The target is a putative phosphohydrolase from Bacillaceae.

Target sequence: MERVDVVYSFAEENNILMVKNKKNQSWTLPGGKVEAGESLTEAAAREMKEETGYGIQPLDILAVNEAVISSEHVYFIVFRARITDRPDAITFDENIVEAKWVPLHEADRLLSVFHPNGIMHWLNREGAEYHHEGKK

Starting binder sequence: MRYRARATVIDANTGEKVAEYYLSENGISTEPDYYTSSSREEIEIKGYGLLGMLDKYYEAVAEDPDDDYDYELIIEEVN

The predicted pose of the binder on its target:
């Protein structure tokens, strides 16, 4: 019945911006749950700002992962992201203990459970178009 | 010597096991369909990835701000 969307941002400038989560010390792309009233791209930008202090423009969709968890459909959507604003100092929300620009091959290893087909090919081909159709 | 990993999801409010997930070839599985490797380091990296994935899964479906989960990573040797 209910659908839950989670969005992540792939921001690449030679290295990949990643965050370390407090609860279990895992590394992930910045991101989180889409809240009521948000578009996917609004959520991606909000989460990036909250978790790292960076501003971004989300671009094409690089991956969609689907799971059924506790009888809910969950869609995990990865956007390619362009950095538009840089913080003077990285600030974290309470759930993030570290943000770091991680070398591509290390990021690929860290994300291998999330993306078993790897992330290397995201650098050399376009993802899927994203269009916000607006409220109807 | 080969290694494998699984993770237990625990309701932090009651201490009861909610689910168990296995590190498999294609990421995460509800069946004991293990991925194994001779590299303990590889299994550790993927195991923490599994915990991170589970945290994001259960965070996504939390309906109540009081919902809370713990995750236990178990890495085993395989003879």
């Amino acid at each position: 019945m209910e659908r839950v969307d989670v969005v992540y941002s792939f921001a690449e400038e030679n290295n990949i911006l990643m965050v370390k989560n407090k609860k279990n010390q895992s590394w992930t792309l910045p991101g989180g749950k889409v809240e009521a009233g948000e578009s996917l791209t609004e959520a991606a930008a909000r989460e990036m700002k909250e978790e790292t202090g960076y501003g971004i423009q989300p671009l094409d969709i690089l991956a969609v992962n689907e799971a059924v968890i506790s009888s809910e459909h969950v869609y995990f959507i990865v956007f390619r992201a362009r950095i538009t604003d840089r913080p003077d100092a990285i600030t974290f929300d309470e759930n993030i203990v570290e943000a770091k620009w991680v070398p591509l091959h290390e990021a690929d290893r860290l994300l291998s459970v999330f993306h078993p087909n790897g992330i290397m090919h995201w650098l050399n081909r376009e993802g899927a178009e994203y269009h916000h159709e607006g409220k109807k | 010597m080969r290694y494998r990993a699984r993770a237990t999801v625990i309701d932090a409010n009651t201490g009861e096991k909610v689910a168990e997930y296995y590190l498999s070839e294609n990421g995460i599985s509800t069946e004991p369909d293990y991925y194994t490797s001779s590299s303990r380091e590889e299994i550790e990296i993927k195991g923490y990835g599994l915990l991170g994935m589970l945290d994001k899964y259960y965070e996504a479906v939390a309906e109540d701000p009081d919902d809370d989960y713990d995750y236990e990573l178990i890495i085993e040797e395989v003879n």

All structures and outcomes described here are computational predictions, not measurements.

Trial 1. Does predicted binding get worse or better with the binder replacements K46I and G52I?

Result: Far worse, most likely. Isoleucine at 46 still touches target V113 but cannot make lysine's hydrogen bond to S112. Binder I52 presses against target S26, T28 and F114, and the pose shifts, which suggests there is little room where glycine sat. The starting design remains the parent, the best design so far and the basis for the next trial.

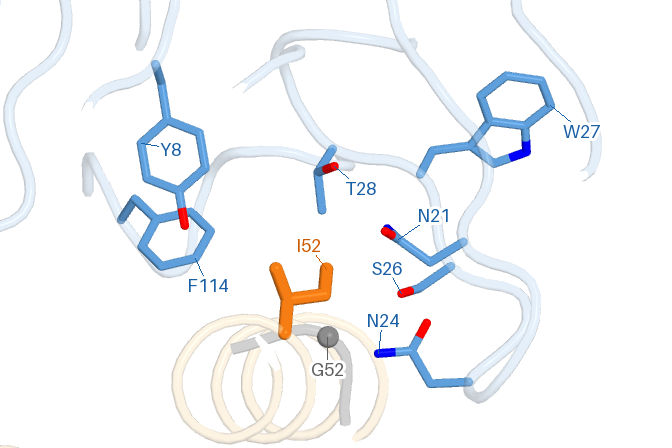
G52I near target S26, T28 and F114, with the old side chain in gray, the new one in orange and target residues in blue. In every panel, a dashed line is a polar contact in that particular model; some don't hold up in repeat predictions, and the text doesn't count them.

Trial 2. What consequence do you predict for target engagement from K56E and A62S?

Result: Probably stronger engagement. On the binder helix, E56 rests against target Y8 as lysine did and adds a hydrogen bond to it. Loop residue 62 only grazes target K33, before and after. The new bond may explain the gain, although neither replacement is tested alone. This variant becomes the parent.

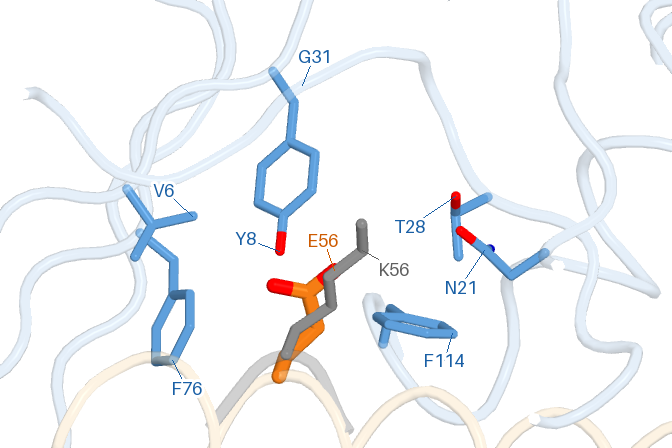
K56E near target Y8, N21 and T28.

Trial 3. Weaker or stronger in the prediction: the binder with K46R and E56K?

Result: Weaker, as predicted by the modelling. Binder R46 and K56 stay against target V113 and Y8 respectively, but the hydrogen bonds to target S112 and Y8 disappear, as does the one from binder D55 to target N24. Keeping the positive charge at 46 is apparently not enough to keep its bond. The parent stays.

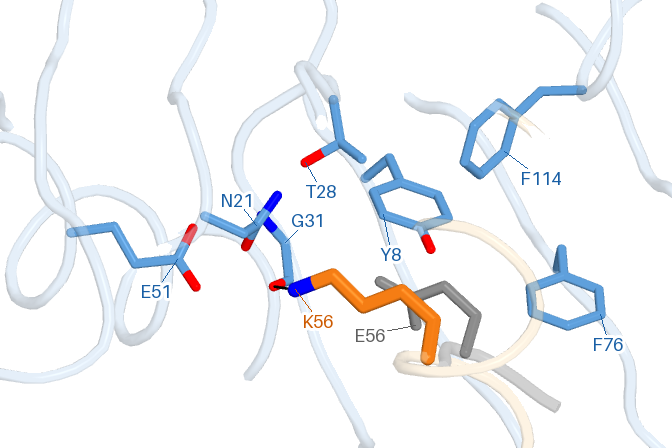
E56K near target Y8, G31 and E51.

Trial 4. Do L51M and G52Y sacrifice predicted binding strength?

Result: Yes, much of the predicted strength is sacrificed. Binder Y52 hydrogen bonds to target Y8 and spreads across N21, N24, S26, T28 and F114, while binder M51 hardly reaches target N24. Hydrogen bonds from binder D55 to target N24 and from the binder A60 backbone to target K33 are lost. The large ring may gain its contacts by displacing better ones. Neither replacement is kept.

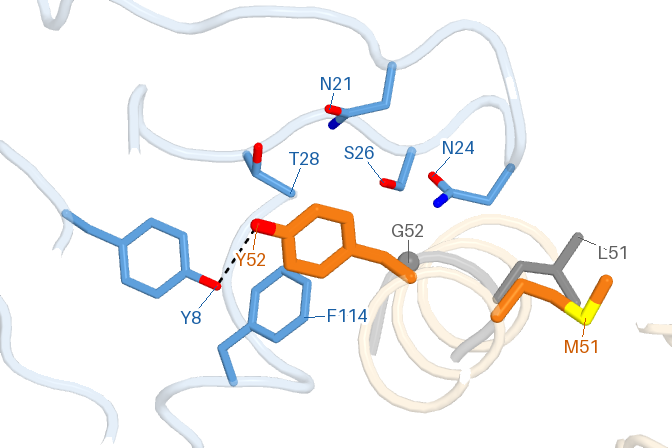
G52Y and L51M near target Y8, N24, S26 and F114.

Trial 5. Is binding expected to get worse or better with G49I, E56K and E63R?

Result: Better, most likely, going by the prediction. Binder I49 reaches a hydrophobic patch formed by target L110, V113 and F114. Binder K56 now hydrogen bonds to target N21 and leans on T28, and E63R removes a negative charge from beside target E72. Since E56K also featured in the setback of trial 3, the added packing or relieved repulsion seems the likelier cause. All three replacements enter the parent.

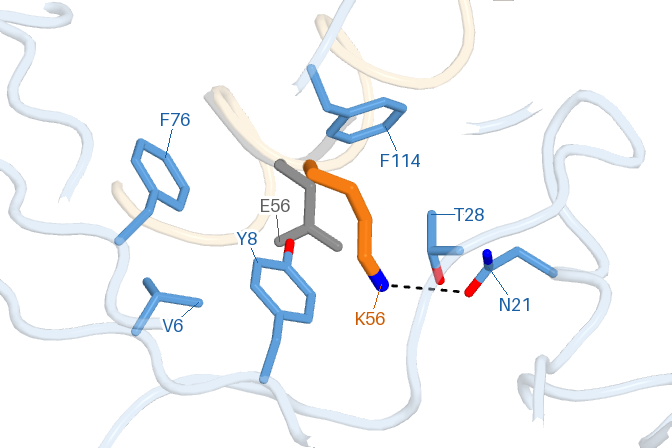
E56K near target Y8, N21 and T28.

Trial 6. What would you predict for target engagement after L50V and V61S?

Result: Probably far weaker engagement. The variant cannot be placed reliably on the target, so its contacts are unknown. In the parent, binder V61 lies against target I69 and E72, and binder L50 only brushes target V113. Small, polar serine may give up useful packing, and valine generally suits a helix less well than leucine. The parent is retained.

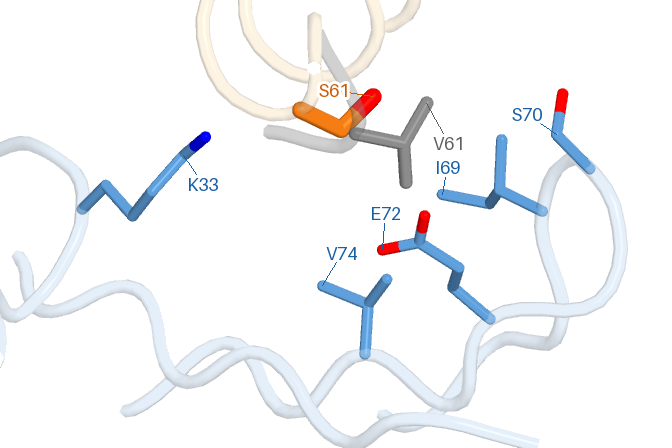
V61S near target I69, E72 and V74, with the variant laid onto the parent's pose.

Trial 7. Weaker or stronger when modelled: the binder with L50K and D68Q?

Result: Far weaker in the model. The binder adopts a different pose. Its neutral Q68 touches target K23 without aspartate's salt bridge, and its K50 finds no stable partner on the target. Binder L50 had little contact to lose, so it may matter for the binder's own structure. Both replacements are dropped.

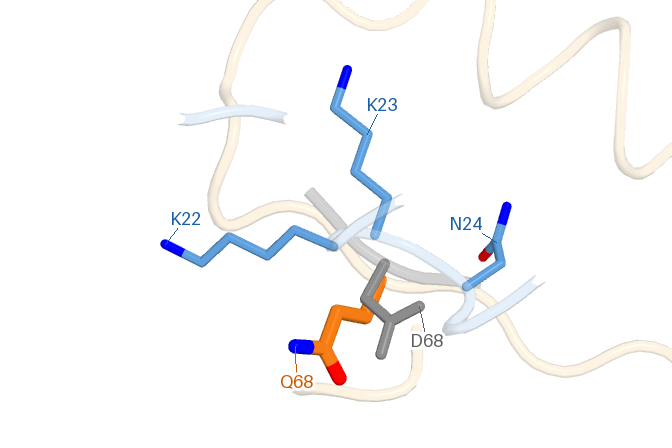
D68Q near target K22, K23 and N24, with the parent laid onto the variant's pose.

Trial 8. Do I49V and Y69E sacrifice computed binding strength?

Result: Yes, computed strength falls sharply. The shorter valine at 49 loses target L110 and F114 and scarcely reaches V113. On a binder strand, E69 lacks the backbone hydrogen bond that tyrosine made to target K23, and it forms no salt bridge there despite its charge. Either loss could contribute. The parent is unchanged.

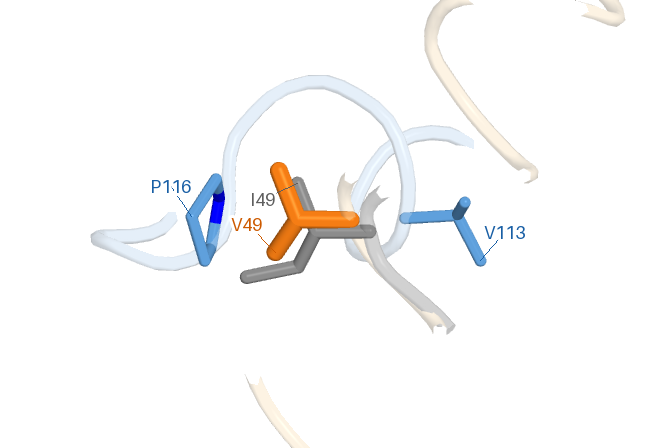
I49V near target V113 and P116, with the parent laid onto the variant's pose.

Trial 9. Can you tell whether predicted binding gets worse or better with L50K and E59Q?

Result: Far worse, most likely. No dependable pose emerges. In the parent, binder L50 and E59 only skim target V113 and K33 respectively, so contacts do not explain the drop. As in trials 6 and 7, L50 is replaced, which again suggests a structural role. The parent stands.

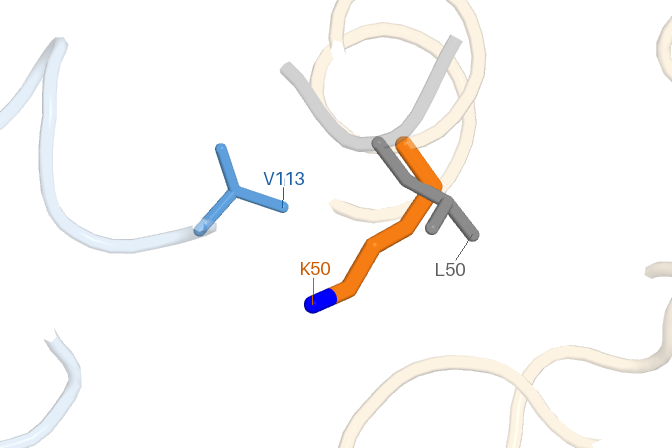
L50K near target V113.

Trial 10. What consequence do you expect for target engagement from I49P and E59H?

Result: Far weaker engagement is predicted. Binder P49 keeps target V113 but loses L110 and F114, and proline, lacking a backbone NH, may also distort the helix. Binder H59 is as marginal to target K33 as glutamate was, and binder K56 loses its hydrogen bond to target N21. Neither replacement is carried forward.

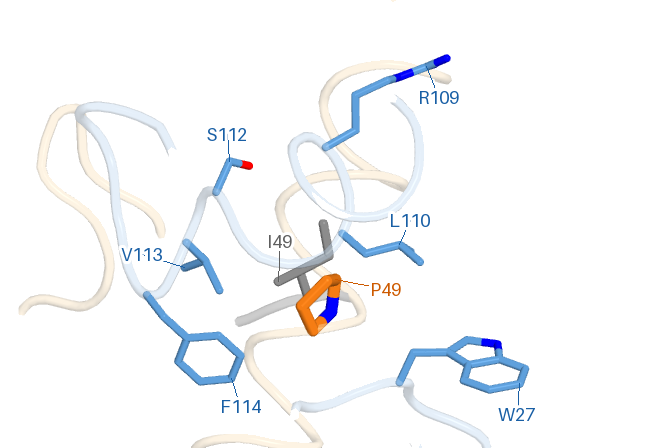
I49P near target L110, V113 and F114.

Trial 11. Weaker or stronger by prediction: the binder with I49G and M53W?

Result: Stronger, the prediction says. Glycine gives up the packing at 49, while binder W53 keeps methionine's contact with target F114 and trades V113 for A67 and F76. Binder I28 now meets target V113, and binder E41 forms a salt bridge with target R109. A broad aromatic ring plausibly suits the target's phenylalanines, and glycine may let the helix settle differently, but the effects cannot be separated. This variant becomes the parent.

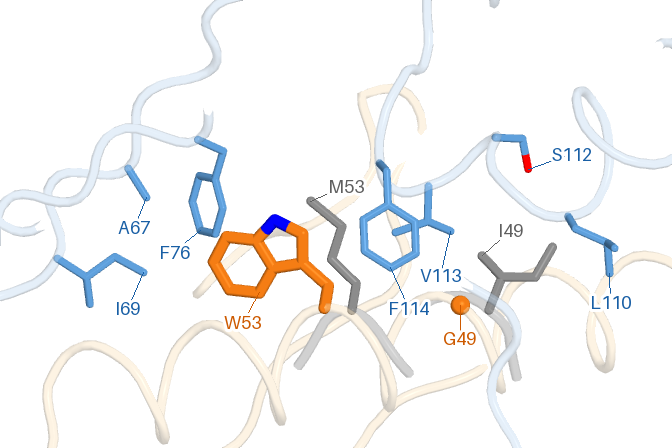
M53W and I49G near target A67, F76, V113 and F114.

Trial 12. Do K46R, G49I and R63D sacrifice modelled binding strength?

Result: Yes, a great deal of modelled strength is lost, and the variant's placement is uncertain. In the parent, binder K46 hydrogen bonds to target S112 and binder R63 forms a salt bridge with target E72. Aspartate would turn that attraction into repulsion. Binder I49, part of a gain alongside M53, may also fit less well alongside W53. The parent stays.

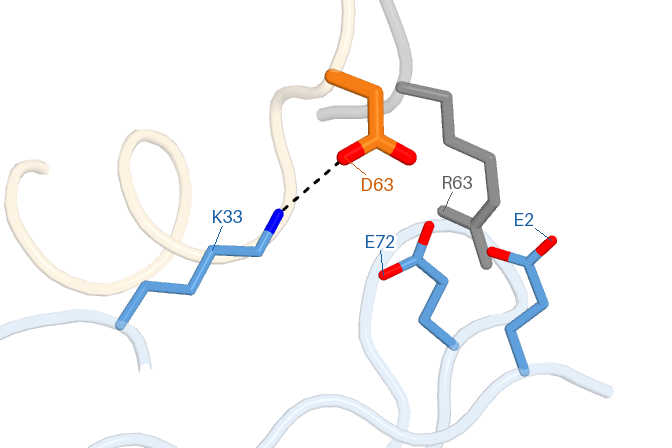
R63D near target K33 and E72.

Trial 13. Does computed binding get worse or better with Y21Q and L51E?

Result: Far worse, most likely. Binder strand residue 21 remains at the fringe of target I69, while glutamate at binder position 51 loses leucine's packing against target N24. Binder K56 switches to target N21, leaving the G31 backbone and the target's own E51. The added charge may unsettle this polar region. Both replacements are discarded.

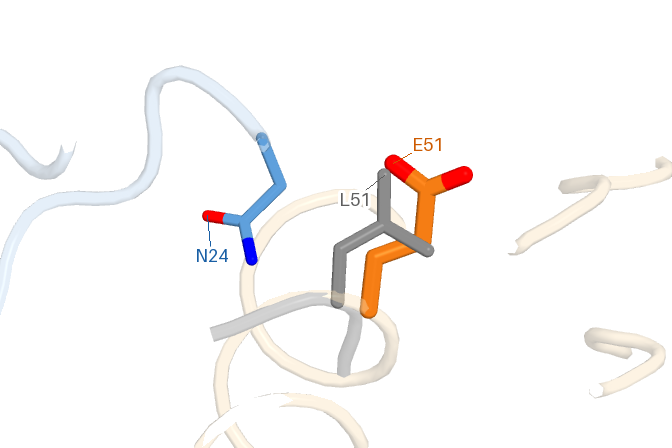
Binder replacement L51E near target N24.

Trial 14. What do you predict N26T and K56W do to target engagement?

Result: Probably far weaker engagement. Binder loop residue 26 hardly meets target P116 in either form. Binder W56 covers target V6, Y8, G31, G32 and F114, but forfeits lysine's hydrogen bond to the target G31 backbone and its salt bridge with target E51. Both lysine and glutamate have served here in improved designs, so polar bonding seems to matter more than bulk. The parent is kept.

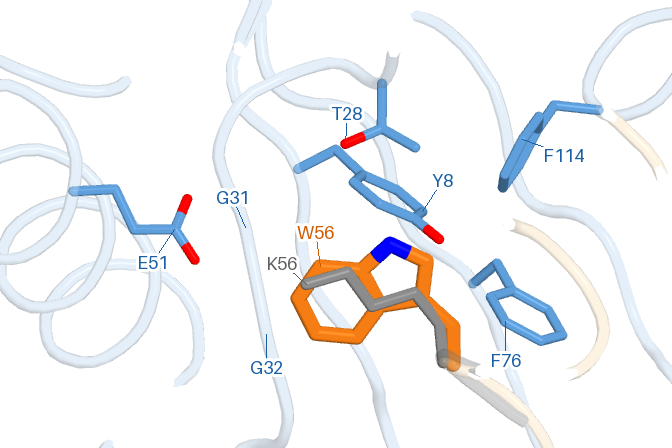
K56W near target Y8, G31, E51 and F114.

Trial 15. Weaker or stronger in the computation: the binder with W53I and Y57R?

Result: It is computed to be far weaker. Binder I53 touches target V113 and F114 but no longer A67 or F76. Binder R57 keeps target I69 and F76, loses V74, and brings a charge onto a hydrophobic surface. The aromatic pair probably covers this surface better, and it remains in the parent.

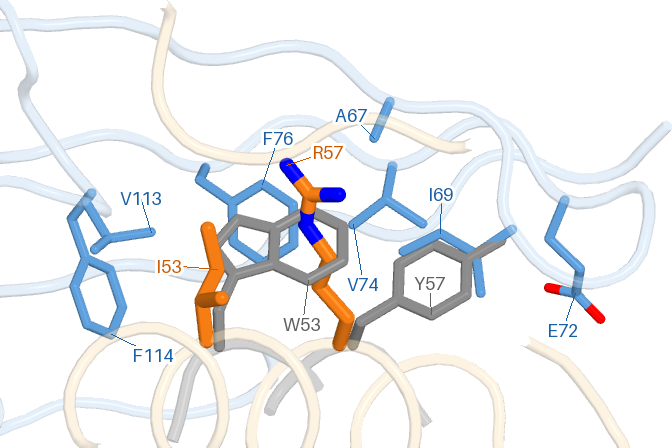
Y57R and W53I near target A67, I69, V74, F76 and F114.

Trial 16. Do Y21L, K46L and Y57F sacrifice predicted binding strength?

Result: Yes, predicted strength is sacrificed. Binder L21 settles against target I69, and binder F57 adds target A67 and E72 to tyrosine's contacts. However, binder L46 loses the hydrogen bond to target S112, binder E41 its salt bridge with target R109, and binder I45 its packing against target R109 and L110. Loosening this end of the helix appears to outweigh the added packing. The parent holds.

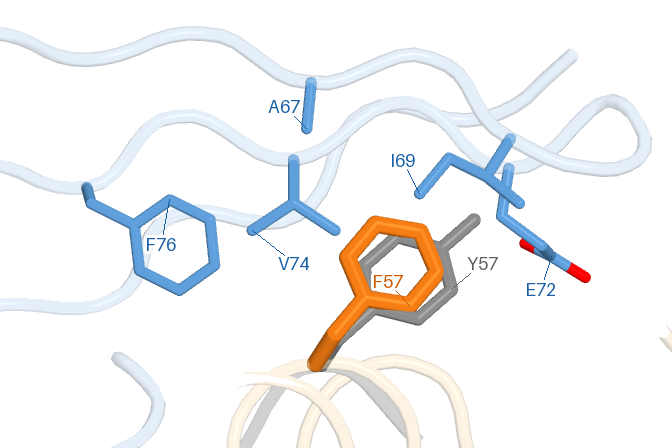
Y57F near target A67, I69, E72, V74 and F76.

The best design overall comes from trial 11. It differs from the start by M53W, A62S and E63R, and is predicted to bind far better, with a confidently modelled interface.

Final binder sequence: MRYRARATVIDANTGEKVAEYYLSENGISTEPDYYTSSSREEIEIKGYGLLGWLDKYYEAVSRDPDDDYDYELIIEEVN

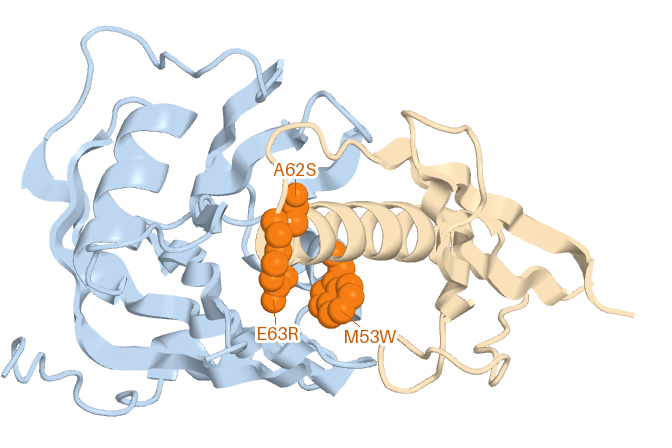
The final complex, with the target in pale blue, the binder in pale orange and side chains that differ from the start as orange spheres.

The predictions favor a binder helix with hydrophobic contacts at its center: tryptophan at 53 against target A67, F76 and F114, tyrosine at 57 against target I69, V74 and F76, and nonpolar I45, L51 and V61 around them. They also favor matched polar partners. Binder E41 pairs with target R109, binder K46 with target S112, binder D55 with target N24, binder K56 with target G31 and E51, and binder R63 with target E72. Binder D68 and the Y69 backbone hold target K23.

Because every trial combines replacements, the lessons for single positions are inferences. The predictions disfavor bulk at binder position 52, a large aromatic at 56, negative charge at 51 or 63, and replacing K46 or L50. Position 49 seems to depend on context, with isoleucine favored alongside M53 and glycine alongside W53, while valine and proline appear only in setbacks. Extra packing often fails to help predicted binding when it displaces existing hydrogen bonds or salt bridges.